# Exploring a minibinder interface with a LAGLIDADG domain protein

The target is a homing endonuclease LAGLIDADG domain-containing protein from Bacillales.

Target sequence: MLDFLFSLLGEFLEAIFVSDGSLVTKKIDKNIDILRTQGWFKVIYEDEKYHRLFFTNRHIRRYLQSNNRTKKIIRSNKAREKFLMILDKQLKR

Starting minibinder sequence: MIPILKALIELIKEIMRTVSATYESLIDEWDQKLKEAQEAGDTEEAARASSIGFILDYGDNTIDDGLEDMLNKAKAELKRLQ

Co-folded model of the target and the binder:
Amino acid sequence: MLDFLFSLLGEFLEAIFVSDGSLVTKKIDKNIDILRTQGWFKVIYEDEKYHRLFFTNRHIRRYLQSNNRTKKIIRSNKAREKFLMILDKQLKR
Amino acid sequence: MIPILKALIELIKEIMRTVSATYESLIDEWDQKLKEAQEAGDTEEAARASSIGFILDYGDNTIDDGLEDMLNKAKAELKRLQ
Repeated sequence: MLDFLFSLLGEFLEAIFVSDGSLVTKKIDKNIDILRTQGWFKVIYEDEKYHRLFFTNRHIRRYLQSNNRTKKIIRSNKAREKFLMILDKQLKR
Repeated sequence: MIPILKALIELIKEIMRTVSATYESLIDEWDQKLKEAQEAGDTEEAARASSIGFILDYGDNTIDDGLEDMLNKAKAELKRLQ
């Protein structure tokens, strides 16, 4: 039990303090797949105008690296609208 | 060992709920302060509120993601022992 508790603490501390600029592709792609279960996102994802952003834009990929943020986008109209505004900003770039 | 692990899982869930609620309240507060500063034309306060909002959003997502990782690891261990 103690070894397991230290393992849990280590997991948490790693998540908190290993906040680097590198992108964790596996987490990002998983979160994009979660978003694709939403009808509104599926339309955007399949639109050629937006599709490339999810694979090549570092800002969008960093934004979607968080599982918690992904869940908020799904559950909250406020978070969804903020996400859509960010997508449109990145599209103009 | 199983009862202790089950109690730990419930503790992590409660911590997650509390952290999420606290961050949601703070983020809403500073989003409103940003809106008010923008409407007043107070660019210094708007920049300050925007920076604080960024820090809160970052902390919320980072801490909640870490807690979720802990929760999932504890749930997997419980399943392994059952």

Every structure and change in binding described here is a computational prediction, not an experimental observation.

## The hydrophobic face and its flanks

What happens when the binder takes the mutations Ile63→Val + Leu67→Ile?

Prediction: The variant underperforms the starting design in silico by a wide margin. Both original residues sit in binder helix 2 and rest against target Phe12, while the variant cannot be placed reliably on the target. Shortening one side chain and moving the branch point of the other may spoil the fit around that ring, though their effects cannot be separated. The starting design remains the incumbent, the best so far.

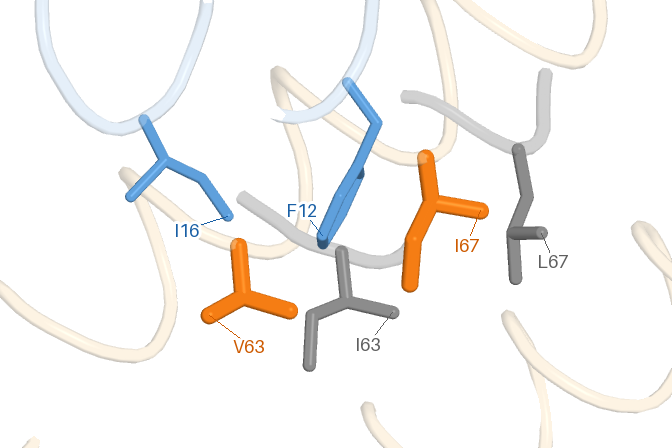
Ile63→Val + Leu67→Ile near target Phe12 and Ile16, with old side chains in gray, new ones in orange and target residues in blue. Each close-up shows one of several predicted models, with close polar atoms joined by dashes; the discussion ignores those that don't recur across predictions.

How does Met70→Glu fare, further along helix 2?

Prediction: It underperforms the incumbent. Met70 lies against target Leu8 and Phe12, and with glutamate no dependable binding arrangement emerges. A carboxylate is costly to strip of water, and these nonpolar neighbors probably offer little in return.

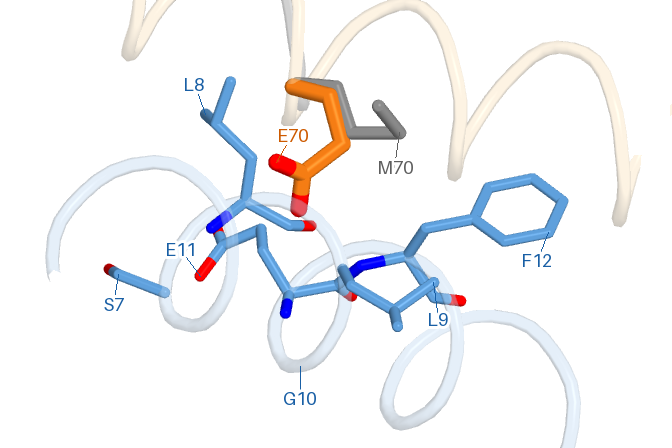
Met70→Glu, overlaid on the incumbent's pose, beside target residues Ser7 through Phe12.

What about Asp31→Trp, in helix 1?

Prediction: This variant falls far behind. Asp31 forms a salt bridge with target Lys78, which a bulky, neutral tryptophan cannot reproduce. The modelled docking becomes uncertain, plausibly because that charge pair helps position the binder.

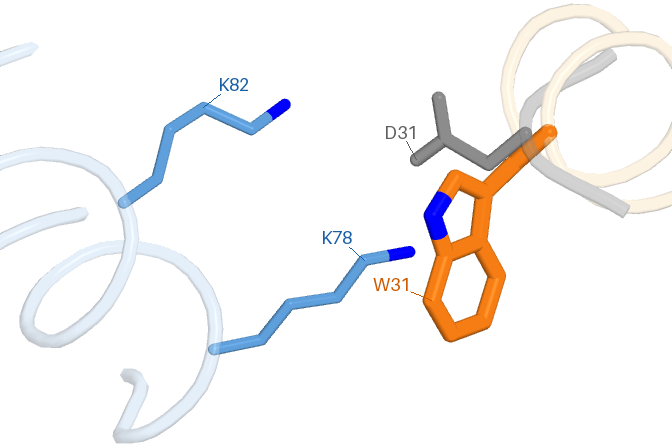
Asp31→Trp, superimposed on the incumbent's pose, with target Lys78 and Lys82.

What does Lys73→Tyr do in helix 2?

Prediction: It underperforms heavily in silico. Lys73 lies along target Phe4, Ser7 and Leu8 and hydrogen bonds to that serine. A rigid ring may be unable to follow the path of the flexible lysine, but the variant's placement is too doubtful to tell.

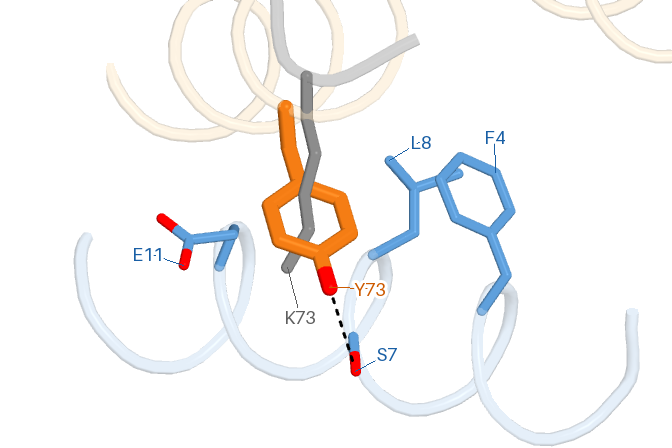
Lys73→Tyr with target Phe4, Ser7, Leu8 and Glu11.

How does the helix 2 pair Thr62→Ile + Asp69→Asn compare?

Prediction: The pair underperforms the incumbent. Thr62 touches target Ile16, and Asp69 sits close to the like charge of target Glu11. On paper, a greasier contact and less repulsion both look attractive, yet the variant finds no well-defined position. The old contacts do not explain this, and either mutation could be responsible.

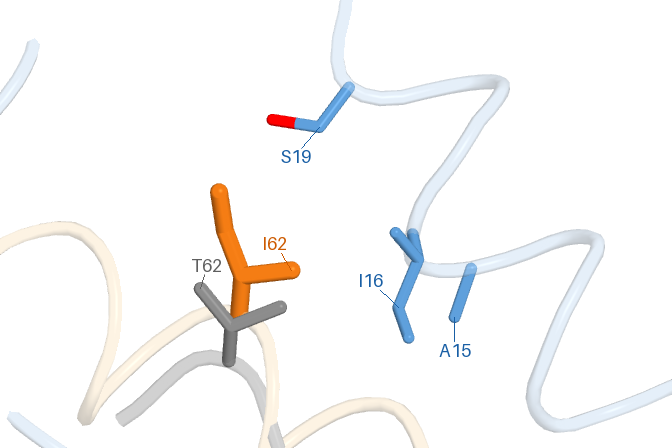
The Thr62→Ile mutation with target Ala15, Ile16 and Ser19.

What follows from Ile4→Glu, early in helix 1?

Prediction: The variant roughly ties the incumbent and is not kept. Ile4 leans on the target's Met1, which the glutamate only grazes. That contact with the tip of the target chain appears to contribute little.

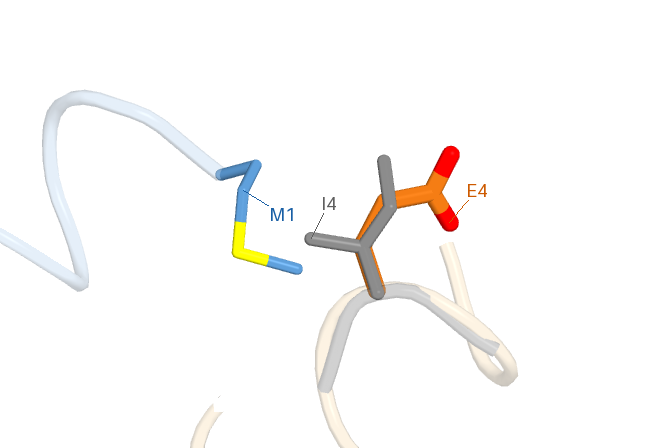
Ile4→Glu beside the target's Met1.

## Opposite the target's basic residues

Where does Asp57→Gly land?

Prediction: It lands far below the incumbent. Asp57, in helix 2, makes a salt bridge to target Arg69, and the glycine variant yields no trustworthy complex. Glycine both removes the charge and tends to loosen a helix, so either effect may contribute.

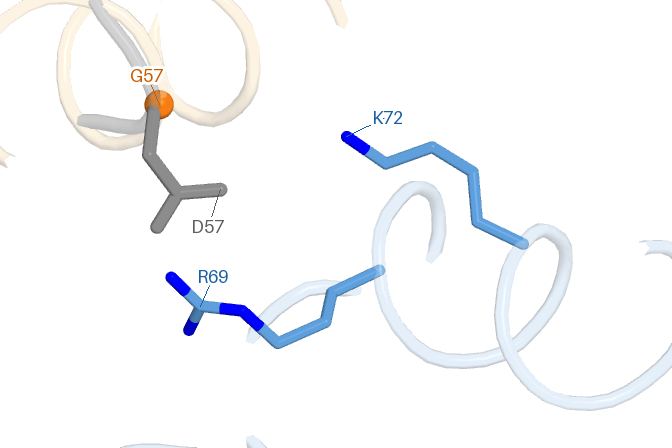
Asp57→Gly, laid over the incumbent's pose, with target Arg69 and Lys72.

And Asp31→Lys, back in helix 1?

Prediction: The variant underperforms by a large margin. A positive charge replaces the acidic partner of target Lys78, and the binder's position is left unresolved. Repulsion may play a part, but neutral tryptophan also fares badly here, so loss of the aspartate is the simpler shared explanation.

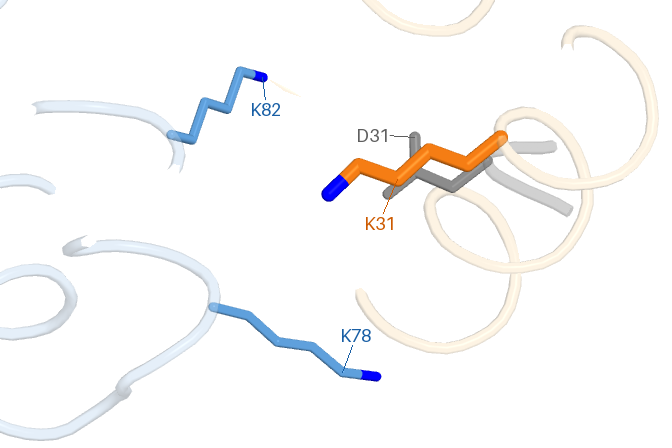
Asp31→Lys with target Lys78 and Lys82.

## Along the middle of helix 2

What is the effect of Asp64→Met?

Prediction: It outperforms the starting design in silico and becomes the new incumbent. Aspartate and methionine both rest against target Asn68, so no new partner accounts for the gain. Methionine may cover that surface without the cost of partly burying a charge, and it is generally more at home in a helix.

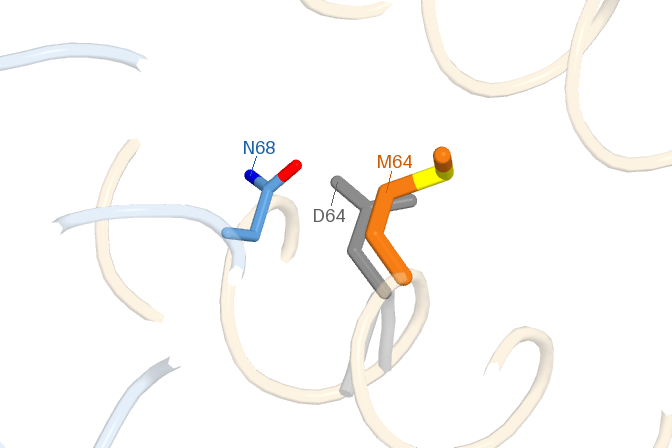
Asp64→Met beside target Asn68.

With Met64 in place, how does Gly66→Ala do?

Prediction: This variant outperforms the incumbent, and Ala66 is carried forward. Glycine only skims target Phe12 and Ala15, whereas alanine's methyl group settles against target Phe12 and Ile16. It probably fills a small hydrophobic gap while steadying the helix.

Other contacts shift too. Binder Asp31 gains a salt bridge to target Lys82, binder Ile63 reaches target Ile16, and binder Asp69 is no longer close to the like charge of target Glu11. Meanwhile, binder Ile4 leaves the target's Met1, and binder Lys73 loses its hydrogen bond to target Ser7.

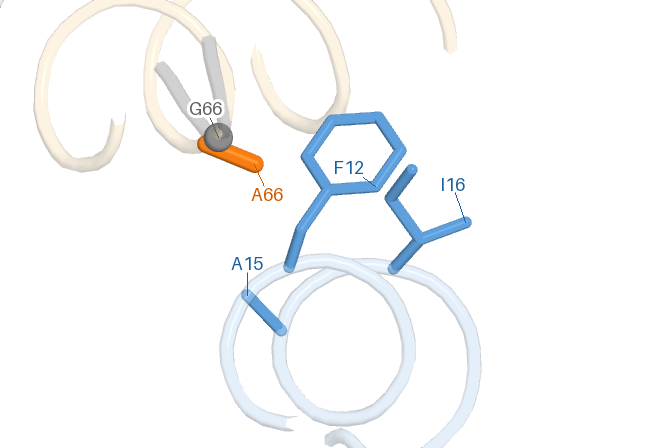
Gly66→Ala with target Phe12, Ala15 and Ile16.

What comes of Glu68→Val?

Prediction: Valine underperforms in silico. Glu68 forms a salt bridge with target Lys71, while the short, nonpolar replacement keeps no consistent contact with the target. Binder Asn61 also loses its hydrogen bond to the backbone of target Arg69, so the cost may extend beyond the mutated site.

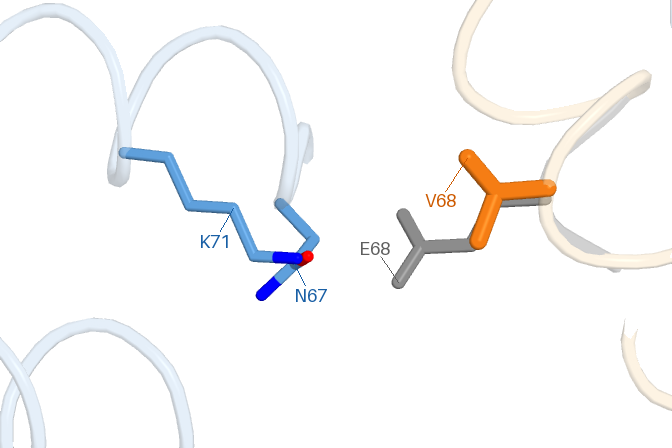
Glu68→Val with target Asn67 and Lys71.

How about Glu68→Tyr at the same position?

Prediction: It also underperforms the incumbent. Tyrosine is longer than valine but merely brushes target Lys71, and the same Asn61 hydrogen bond disappears. Together, these variants suggest that glutamate's charge matters here and that bulk is no substitute.

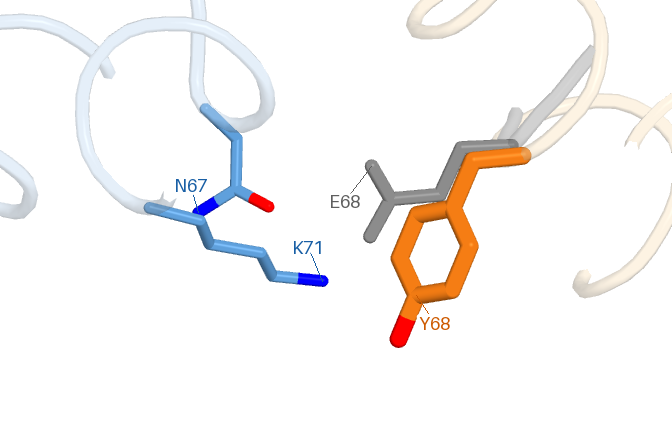
Glu68→Tyr with target Asn67 and Lys71.

What does Lys73→Tyr do now that the binder carries Met64 and Ala66?

Prediction: The mutation underperforms in this background too. In the incumbent, Lys73 touches target Leu8 and forms a salt bridge with target Glu11. Tyrosine spreads across target Phe4, Ser7, Leu8 and Glu11 but gives up the bridge. Binder Leu5 and Leu8 gain contacts with target Phe4 and Leu8, respectively, while binder Ile63 parts from target Ile16. The wider packing apparently fails to repay what is lost.

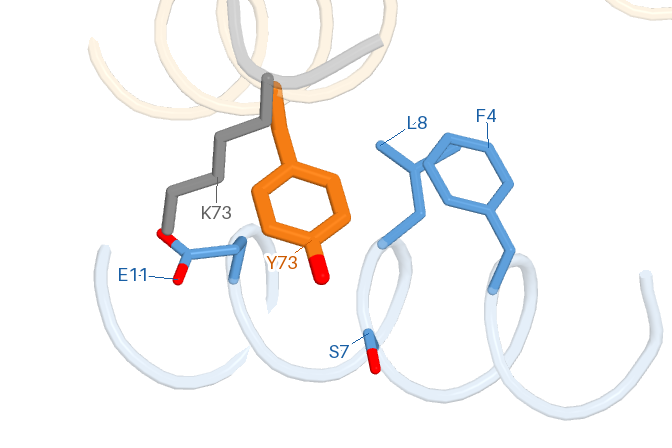
Lys73→Tyr in the binder carrying Met64 and Ala66, with target Phe4, Ser7, Leu8 and Glu11.

And if the mutation is Lys73→Asn?

Prediction: The result is about level with the incumbent, so Lys73 stays. Asparagine still touches target Leu8 and replaces the salt bridge to target Glu11 with a hydrogen bond. Set beside tyrosine, this suggests that the position benefits from a polar link to the target, which need not involve a positive charge.

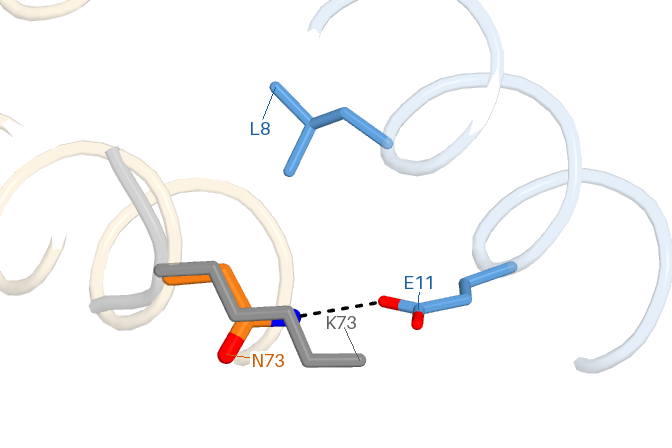
Lys73→Asn with target Leu8 and Glu11.

## The rim, the center and helix 1

How does Met1→Ser + Tyr58→Glu perform?

Prediction: The pair outperforms the incumbent in silico, and both mutations are carried forward. In the binder's opening loop, Met1 rests on the target's own Met1, which serine scarcely reaches. In helix 2, Tyr58 has only a glancing contact with target Ser19, whereas Glu58 forms a salt bridge with target Arg69. Binder Asn61 also gains a hydrogen bond to target Lys72. These polar contacts are a plausible explanation, but neither mutation is tested alone.

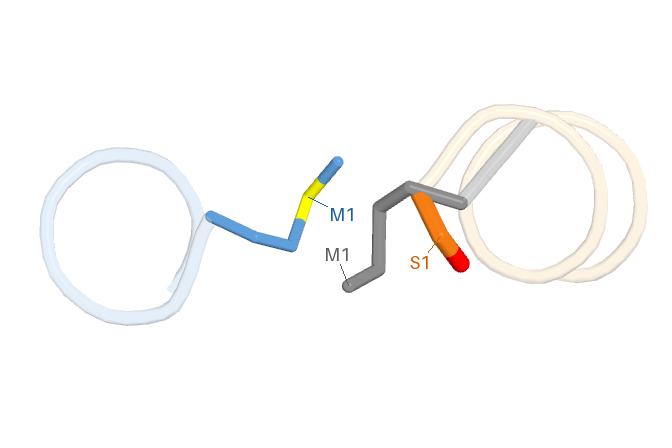
The binder's Met1→Ser mutation beside the target's Met1.

What does Glu58→Gln then do?

Prediction: It performs about as well as the incumbent, which keeps Glu58. Glutamine hydrogen bonds to target Arg69 in place of the salt bridge, and binder Asn61 loses its hydrogen bond to target Lys72. Neither that bond nor a negative charge at position 58 seems essential, which cautions against crediting the previous gain to the salt bridge.

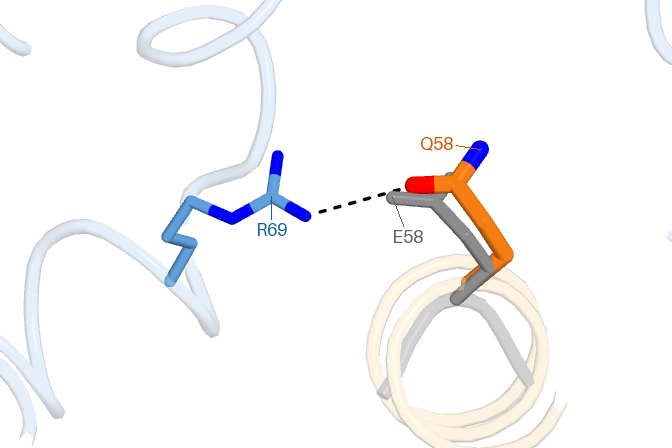
Glu58→Gln with target Arg69.

Back at the center of the interface, what about Ala66→Met?

Prediction: The variant underperforms severely in silico. Methionine keeps alanine's contacts with target Phe12 and Ile16 and adds target Ala15. However, binder Thr62 and Ile63 lose target Ile16, and binder Leu67 loses target Phe12. New contacts appear further out, from binder Leu5 to target Met1 and Phe4, and from binder Ala74 to target Phe4. The long side chain probably props its neighbors off the hydrophobic patch, overfilling a space that glycine underfills.

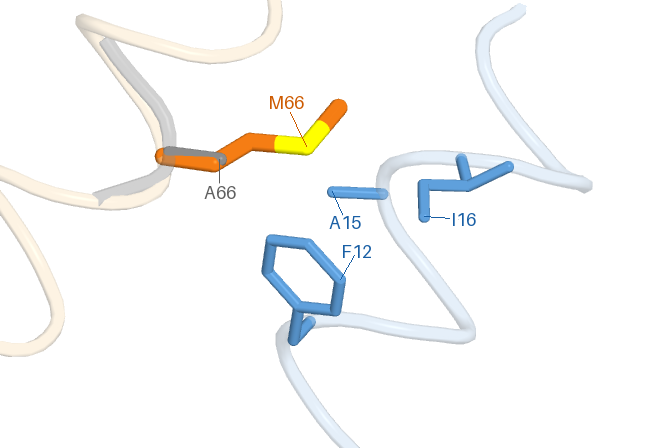
Ala66→Met with target Phe12, Ala15 and Ile16.

How does the binder respond to Leu11→Ile in helix 1?

Prediction: Performance is essentially unchanged, and Leu11 stays. Neither side chain holds a lasting contact with the target, which fits a neutral result for a conservative swap. Binder Leu5 picks up a contact with the target's Met1, to no evident benefit.

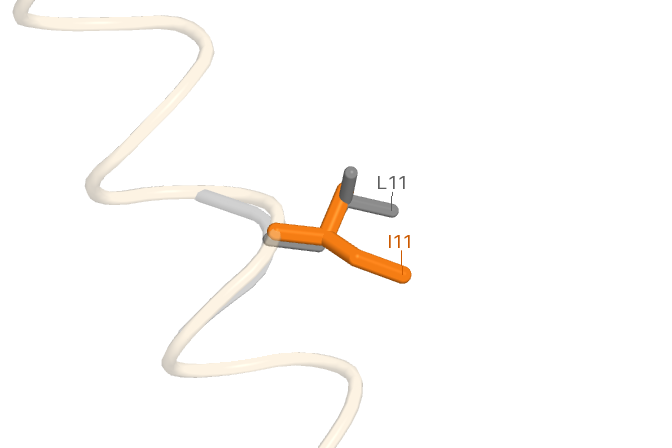
Leu11→Ile, with no target residue near enough to be drawn.

What happens with Thr18→Glu, in the same helix?

Prediction: The variant is on a par with the incumbent and is not adopted. Neither threonine nor glutamate engages the target persistently. An extra negative charge seems to bring little when it has no partner across the interface.

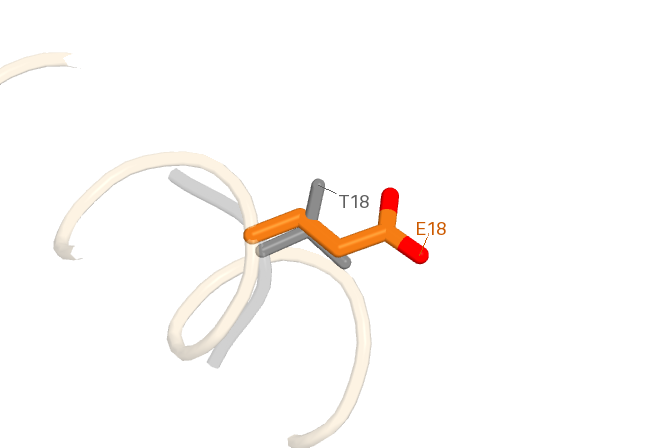
Thr18→Glu, with no target residue close enough to show.

## What this target wants from a binder

The best design overall carries Met1→Ser + Tyr58→Glu + Asp64→Met + Gly66→Ala. It far outperforms the starting design in silico, and its interface is predicted with confidence.

Final sequence: SIPILKALIELIKEIMRTVSATYESLIDEWDQKLKEAQEAGDTEEAARASSIGFILDEGDNTIMDALEDMLNKAKAELKRLQ

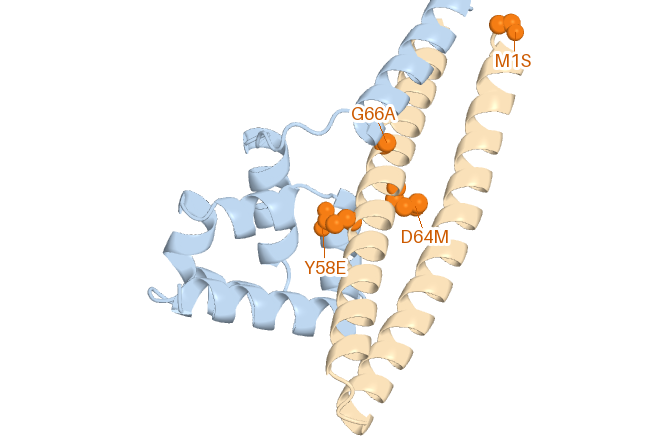
The whole final complex, with the target in pale blue, the binder in pale orange and side chains that differ from the start as orange spheres.

The predictions favor a closely fitted, largely nonpolar face on helix 2, with binder Thr62, Ile63, Ala66, Leu67 and Met70 covering target Leu8, Phe12 and Ile16. Size appears decisive at position 66, where alanine does better than either glycine or methionine. Nearby, methionine is preferred to aspartate at position 64, against target Asn68.

They also favor acidic side chains opposite the target's basic ones: binder Asp31 facing Lys78 and Lys82, binder Asp57 facing Arg69 and Lys72, and binder Glu68 facing Lys71. Binder positions 58 and 73 are more forgiving, accepting a neutral amide that keeps a hydrogen bond to target Arg69 or Glu11, respectively. Binder Asp28, Asp60, Asn61 and Asp65 add to the modelled polar network, though no variant tests them. The substitutions at binder positions 4, 11 and 18 make little difference.

The changes to avoid, according to these predictions, are removing the acids at binder positions 31, 57 and 68, putting glutamate at 70 or tyrosine at 73, and crowding position 66. Even mild paired swaps along helix 2 can be costly, and extra contacts at the edge do not appear to make up for a poorer fit around target Phe12 and Ile16.